Designing a nanobody against a bacterial DUF4258 domain

A lysine stands on one strand of this bacterial DUF4258 domain-containing protein, just ahead of a short run of acidic residues. Nearby strands present a phenylalanine and a methionine, so the site combines charged and hydrophobic surfaces. All the structures and binding effects described here come from computation, not from experiment.

Target sequence: MKIKFSFHAIERIKERGIEKSIIFDAIASPDKMETSSVKSDRFLFKKIYFNLQHKRDHLLIIVCEKEEDVLKVITIIDTSKISKHF

Starting nanobody: QVQLVESGGGLVQAGGSLRLSCAASGSLAGILLMGWYRQAPGKQRELVAAINSRGITAYADSVKGRFTLSRDNAKNTVYLQMNSLKPEDTAVYYCNVLQSRDYWGQGTQVTVSS

A model of the two together, with the target as the first chain:
């Protein structure tokens, strides 16, 4: 399977210190999956995980776009506001 | 290397129901997503529903509560149950499988008359 990362997504991952393994897990085994109401080829993969730095559950949202044979990670969102965004 | 066989389209009155089927065959390891897109005349293709290998689904807002996507893993087949059909659901419906490549069915016409 071909998963690619945008430059913006790579920078966000580095800023947040999130391991790519967590991102791949969220895509393969999300707790919830949504499509964007704005763009039909956009998928949101949502995964609740325990954030070690903040010592609490966070919601990880992986924003992807399907481009031909590739699922491209456009950005990530990492938030403690689980009920608001889940 | 993946072949998709679609069925179940047709003409139906508003308020009616249809069930679309898409059977996948060939080299099926590593399928990430299966689902349905639709394209109405003069409109862009839009996602209707998608399902992953674990049964997690996503639906377009316009079909939530009316359409249900399910998967029979033994048959490698997805089913789109379309209830409470409206004229605006009229479109060609395309089966889609995202794997090593993006695979598309030939499309099946759904026409909802008022």
């Amino acid at each position: 399977m071909k998963i690619k990362f945008s430059f913006h997504a790579i920078e966000r991952i580095k800023e947040r210190g999130i391991e790519k393994s967590i991102i791949f897990d969220a895509i393969a085994s999300p707790d919830k999956m949504e499509t964007s109401s704005v763009k039909s080829d956009r998928f949101l993969f949502k995964k609740i995980y325990f954030n070690l730095q903040h010592k609490r559950d966070h919601l990880l949202i992986i924003v992807c776009e399907k481009e031909e044979d590739v699922l491209k990670v456009i950005t990530i969102i990492d938030t403690s506001k689980i009920s608001k965004h889940f | 290397q993946v072949q998709l066989v679609e069925s179940g389209g047709g003409l139906v009155q508003a308020g009616g129901s249809l069930r679309l089927s898409c059977a996948a065959s060939g080299s099926l390891a590593g399928i990430l997503l299966m689902g349905w897109y639709r394209q109405a005349p003069g409109k862009q293709r839009e996602l209707v529903a998608a399902i992953n290998s674990r049964g997690i689904t996503a639906y377009a807002d316009s079909v939530k509560g009316r359409f249900t996507l399910s998967r029979d893993n033994a048959k490698n087949t997805v089913y789109l149950q379309m209830n409470s059909l409206k004229p605006e659901d009229t479109a060609v419906y395309y089966c889609n499988v995202l794997q090593s490549r993006d695979y598309w069915g030939q499309g099946t016409q759904v026409t909802v008359s008022s």

Residues are numbered sequentially along each chain, not by an antibody scheme. In the starting model, the binder's L33, L47 and A50 gather around target F43, while its CDR2 loop lies along target S29 to E34. Binder Y37, N96 and D102 make polar contacts with the lysine, target K66. Each step alters the current lead, initially this starting design.

Step 1. Changing A to W at position 50 and D to N at position 102 is predicted to impair binding. In CDR3, binder D102 forms a salt bridge with target K66. Asparagine still hydrogen-bonds to the lysine and adds a bond to the backbone of target E68, but it has no charge. In CDR2, W50 rests on target F43 as alanine did, while binder L33 loses contact with that ring. Either the missing charge or crowding at F43 could outweigh the gains, which include a salt bridge from binder R101 to target D69.

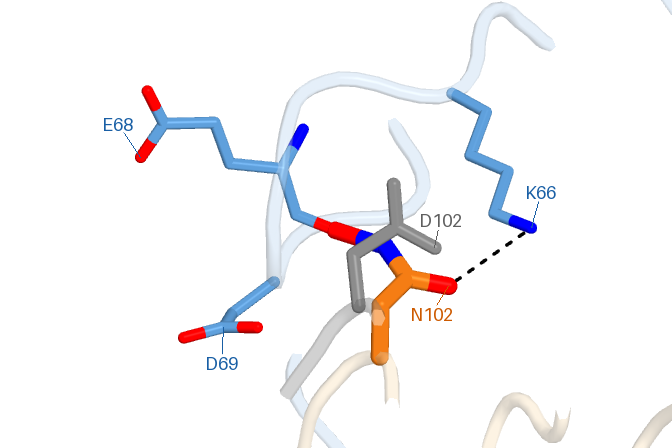
D to N at position 102 beside target K66, E68 and D69, with the old side chain gray, the new one orange and target residues blue. Each close-up shows one of several predicted models, with close polar atoms joined by dashes; the discussion ignores those that don't recur across predictions.

Step 2. With L to Q at position 33 and S to G at position 100, the modelled interface deteriorates sharply, and the binder has no reliable placement. Its L33, in CDR1, lies against target M33 and F43, whereas S100 in CDR3 only grazes the target. A polar amide on that hydrophobic patch is the likelier cause, although glycine may also loosen CDR3.

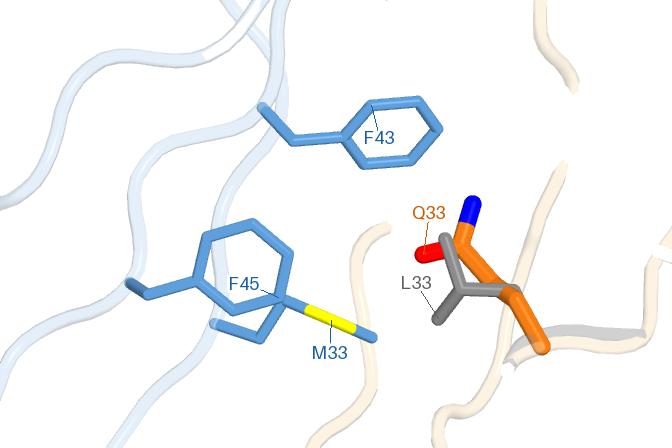
L to Q at position 33, overlaid on the lead's pose, with target M33, F43 and F45.

Step 3. The pairing of T to S at position 57 and D to H at position 102 is computed to be strongly unfavorable. No dependable complex emerges. Binder T57 in CDR2 has only a marginal contact with target M33, so suspicion falls on histidine, which cannot supply the negative charge that pairs with target K66.

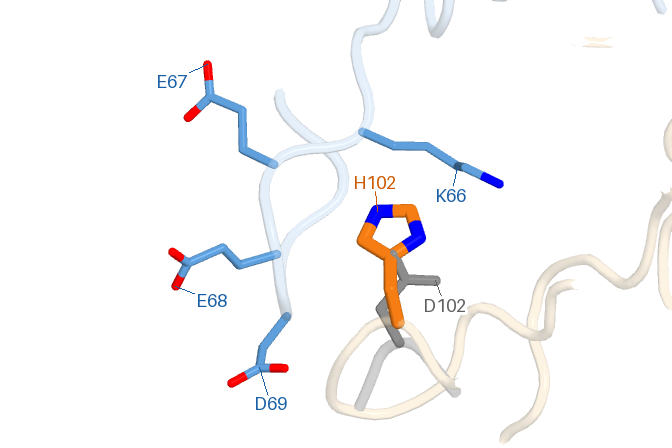
D to H at position 102, with target K66, E67, E68 and D69.

Step 4. Three changes, L to I at position 33, I to L at position 56 and T to S at position 57, are predicted to destabilize the complex. Binder I33 keeps target F43 and reaches F45 but leaves M33. Binder L56, in CDR2, likewise moves from target K32 and M33 to P30 and D31. Two side chains thus abandon the methionine, suggesting that shape matters even between isomers. Binder S57 is as peripheral as threonine was, and the complex still forms, which further implicates histidine in step 3.

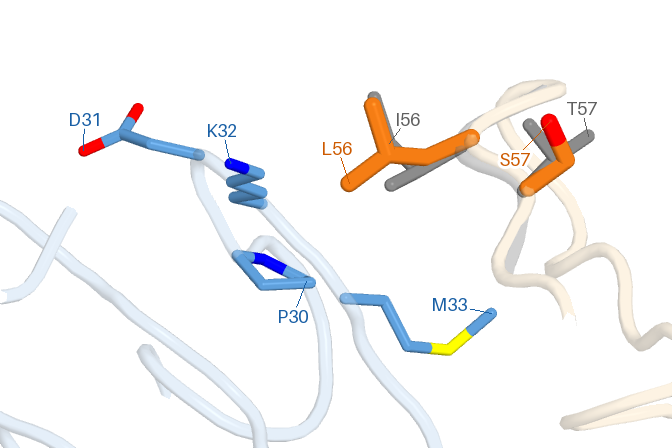
I to L at position 56 and T to S at position 57, with target P30, D31, K32 and M33.

Step 5. Binding is predicted to be severely impaired by L to R at position 33, N to F at position 52 and R to S at position 101. The model settles on no clear arrangement. Arginine brings charge to the hydrophobic patch at target M33 and F43, phenylalanine adds bulk where CDR2 skirts target P30, and serine removes the side chain resting on target D69. Any of these could contribute.

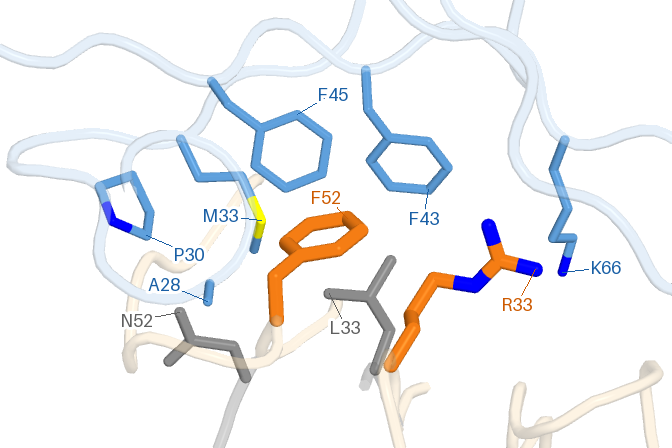
L to R at position 33 and N to F at position 52, superimposed on the lead's pose, with target A28, P30, M33, F43, F45 and K66.

Step 6. The modelled interface deteriorates after L to F at position 32 and L to Y at position 98. In CDR3, Y98 keeps leucine's contact with target K66, extends to M1 and L71, and hydrogen-bonds to the backbone of E67, V70 and L71. However, binder R101 and D102 lose contacts with target D69, and F32 in CDR1 gives up leucine's packing against target M1 and I27. The new bonds may come at the cost of a well-seated CDR3.

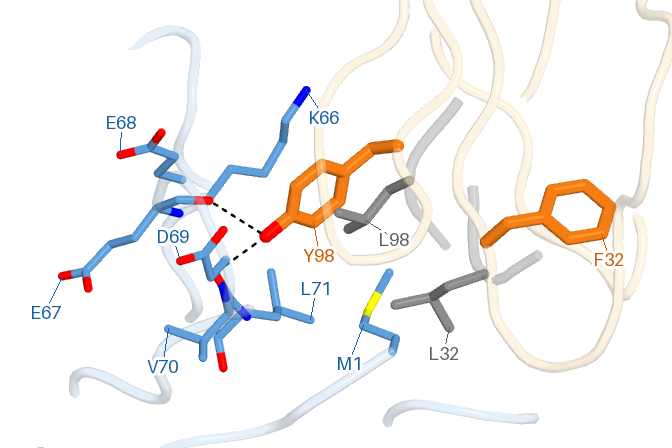
L to Y at position 98 and L to F at position 32, with target M1 and K66 through L71.

Step 7. Together, N to T at position 52 and S to Y at position 100 leave predicted binding essentially unchanged. Where asparagine only brushed the target, binder T52 sits against target P30 and M33, a reasonable setting for its methyl group. Binder Y100 remains at the margin. The closer CDR2 packing brings no net gain in this pairing, and the starting design remains the current lead.

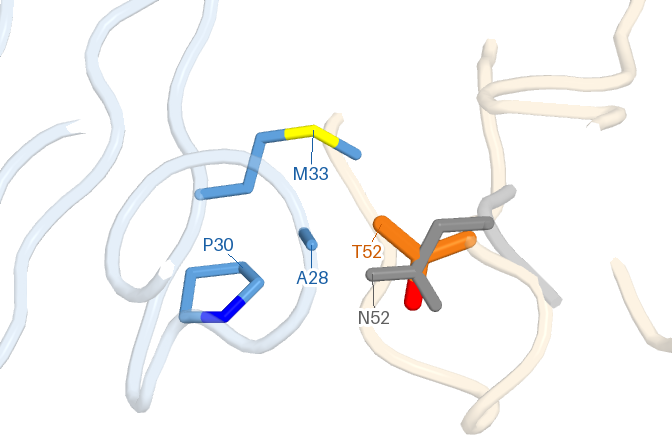
N to T at position 52, with target A28, P30 and M33.

Step 8. Changing I to L at position 51 and D to W at position 102 is computed to be unfavorable. Binder position 51, in CDR2, hardly meets the target with either residue. Tryptophan spreads over target K66, D69 and V70 and bonds to the nearby backbone, but the salt bridge disappears, as does the hydrogen bond from binder Y37 to K66. A broader contact apparently does not replace the charge pair.

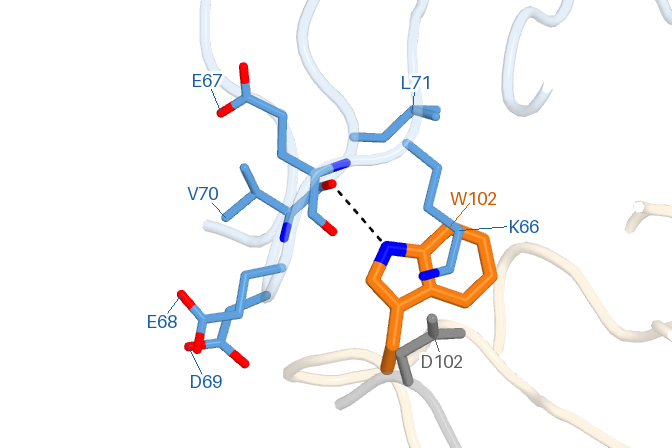
D to W at position 102, with target K66 through L71.

Step 9. Introducing I to F at position 31, L to F at position 33 and L to F at position 98 has little net effect on predicted binding. Binder position 31, in CDR1, has no sustained contact before or after. Binder F33 trades target M33 for F45 and K66 while keeping F43, and F98 adds target V70 and L71. As in step 6, an aromatic residue at 98 accompanies lost CDR3 contacts with target D69. Gains and losses seem to cancel, and the changes are not retained.

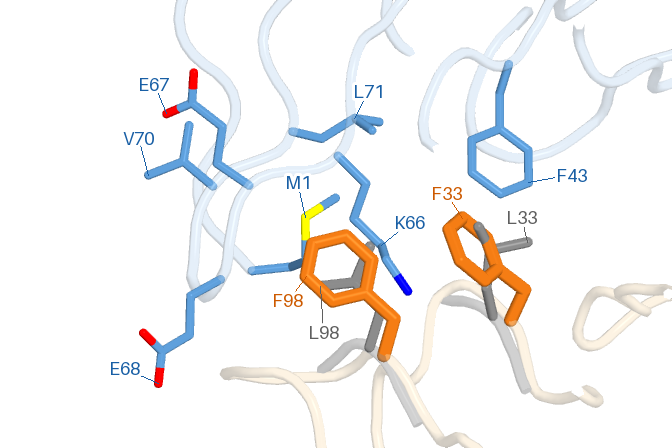
L to F at positions 98 and 33, with target M1, F43, K66, E67, E68, V70 and L71.

Step 10. The combination of N to E at position 52 and I to Y at position 56 is predicted to destabilize the complex greatly. No convincing binding mode remains. Glutamate would place a charge beside nonpolar target P30 and M33, and tyrosine may be too large for the space isoleucine fills against target K32 and M33.

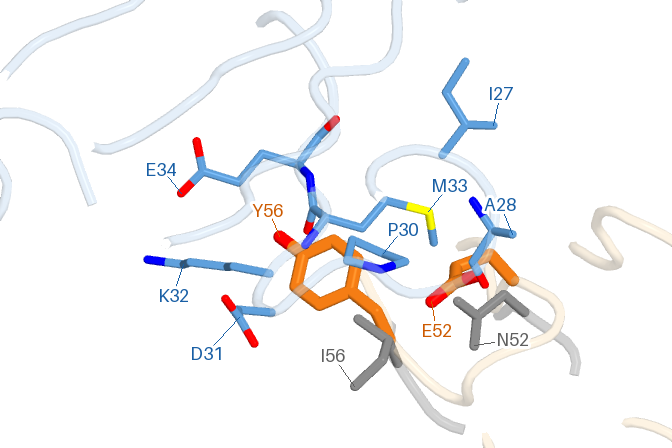
I to Y at position 56 and N to E at position 52, set on the lead's pose, with target I27 through E34.

Step 11. With N to W at position 52 and D to R at position 102, predicted binding is far weaker, and the binder's position becomes uncertain. Arginine would face target K66 with a like charge, while tryptophan may overfill the space near target P30. Every replacement of binder D102 so far has been unfavorable, although each came with another change.

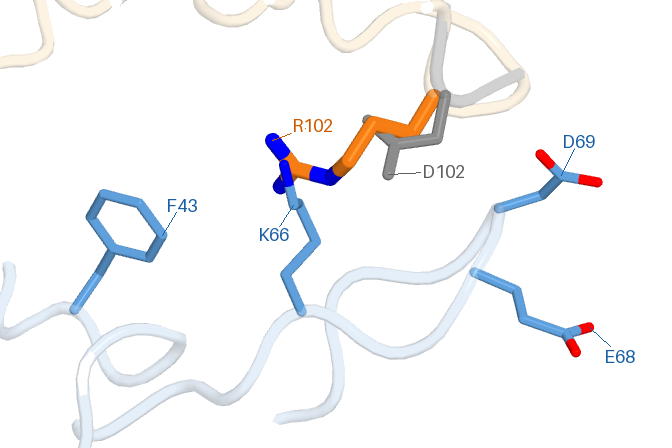
D to R at position 102, overlaid on the lead's pose, with target F43, K66, E68 and D69.

Step 12. Changing L to P at position 33 and R to K at position 54 is computed to be highly unfavorable, leaving no trustworthy model of the complex. Proline would shorten the binder's reach toward target M33 and F43 and could distort the CDR1 backbone. Lysine is a milder change, preserving the charge of the CDR2 arginine that hydrogen-bonds to target S29.

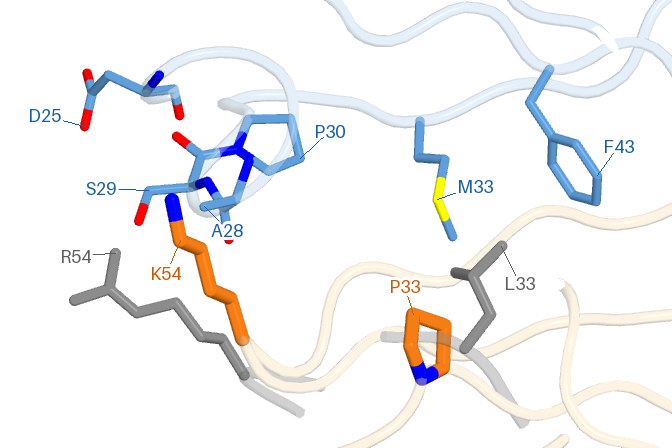
L to P at position 33 and R to K at position 54, placed on the lead's pose, with target D25, A28, S29, P30, M33 and F43.

Step 13. The pair N to T at position 52 and R to K at position 54 is predicted to improve binding. Binder T52 again settles against target P30 and M33, and K54 keeps the hydrogen bond to target S29, with less packing than arginine. Since threonine also appeared in the neutral step 7, the gain belongs to the pair as tested. Lysine is evidently tolerated here, which points to proline as the problem in step 12. This variant becomes the current lead.

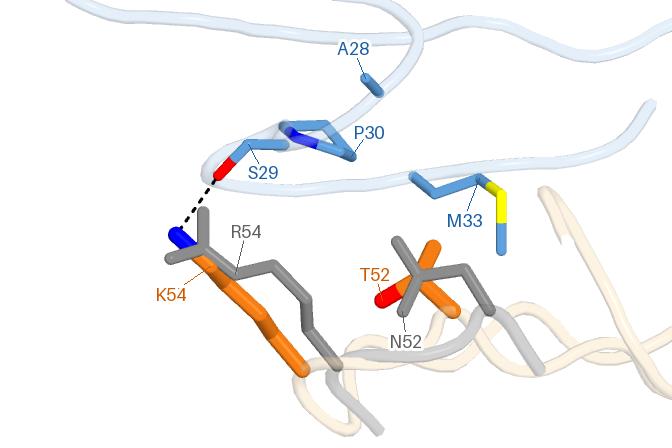
N to T at position 52 and R to K at position 54, with target A28, S29, P30 and M33.

Step 14. After A to L at position 50 and A to F at position 58, the modelled interface deteriorates so far that no consistent placement is found. In the current lead, binder A50 lightly touches target M33 and F43, and A58 in CDR2 lies against target M33, E34 and T35. These alanines probably allow a close approach that larger side chains obstruct.

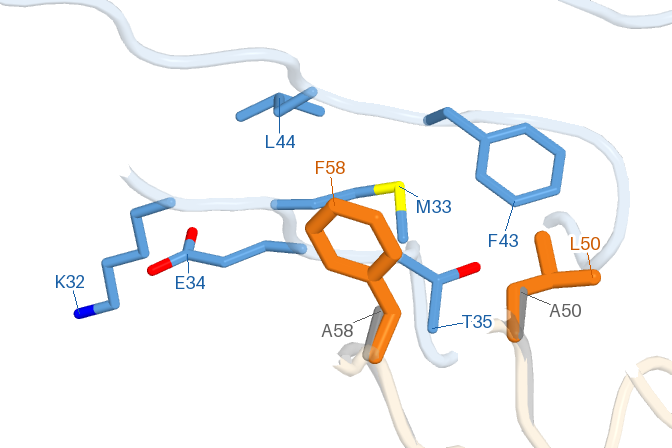
A to F at position 58 and A to L at position 50, superimposed on the lead's pose, with target K32 through T35, F43 and L44.

Step 15. The changes I to M at position 31, L to I at position 32 and S to G at position 53 are predicted to stabilize the complex. Their own contacts do not explain this: binder positions 31 and 53 make no lasting contact, and I32 touches target I27 more lightly than leucine did. Elsewhere, binder L33, A50 and L98 gain packing against target F45, F43 and D69, respectively, while binder Y37 loses its bond to target K66. A subtle reseating of the loops is plausible. All three changes pass into the current lead.

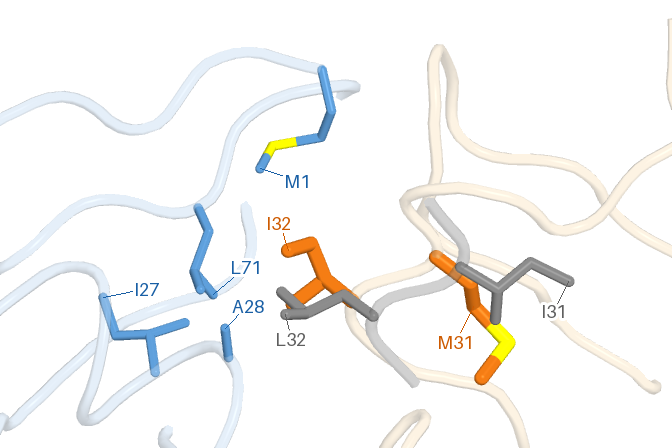
L to I at position 32 and I to M at position 31, with target M1, I27, A28 and L71.

Step 16. With I to T at position 56 and N to Q at position 96, the modelled interface improves. Binder T56 keeps isoleucine's contacts with target P30, K32 and M33 and adds a hydrogen bond to the P30 backbone. Threonine has the same branching, with a hydroxyl that suits an available backbone group. Position 96 in CDR3 now only skims target K66 with either residue, and binder D102 gains a bond to the backbone of target D69 despite nearing its like charge. The new CDR2 bond is an attractive explanation, though it is not tested alone. Both changes are kept.

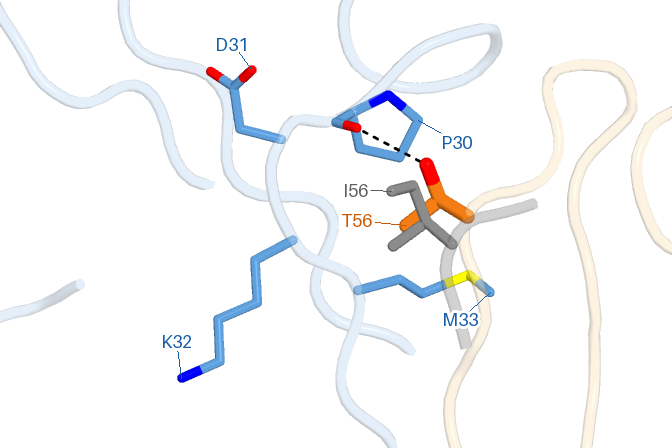
I to T at position 56, with target P30, D31, K32 and M33.

The best design combines the changes of steps 13, 15 and 16. It is predicted to bind far better than the starting nanobody, with a confidently modelled interface.

Final nanobody: QVQLVESGGGLVQAGGSLRLSCAASGSLAGMILMGWYRQAPGKQRELVAAITGKGTTAYADSVKGRFTLSRDNAKNTVYLQMNSLKPEDTAVYYCQVLQSRDYWGQGTQVTVSS

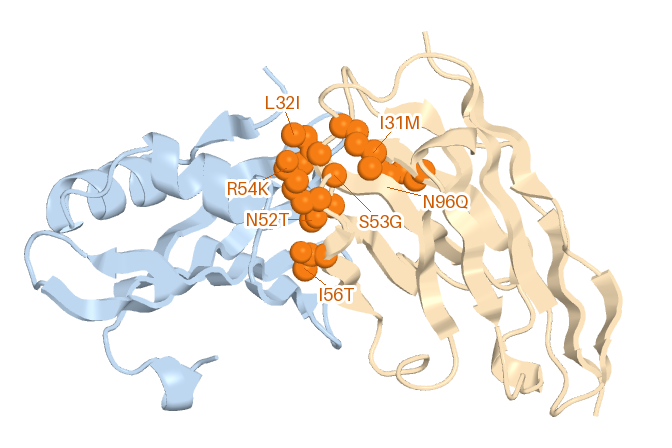
The whole final complex, with the target pale blue, the binder pale orange and side chains that differ from the start as orange spheres.

The predictions favor a binder that covers the target's hydrophobic patch at M33, F43 and F45 while pairing with its K66. Leucine at binder position 33 spans the patch, supported by L47 and a small A50 against target F43, while A58 lies close along target M33 and E34. In CDR3, aspartate at 102 supplies the charge for K66, arginine at 101 pairs with target D69, and leucine at 98 packs against target K66, D69 and L71. Along target S29 to M33, the favored CDR2 has compact threonines at 52 and 56, with lysine at 54. At the edge of the site, binder I32 rests on target K2 and I3.

Because the changes came in groups, the cautions are inferences. The predictions argue against polar, charged or proline residues at binder position 33, bulk at 50 and 58, large or charged residues at 52, leucine or tyrosine at 56, and loss of the negative charge at 102. Aromatic residues at 98 and 102 add contacts without a predicted gain, so close fit and matched charge appear to matter more on this target than a larger footprint.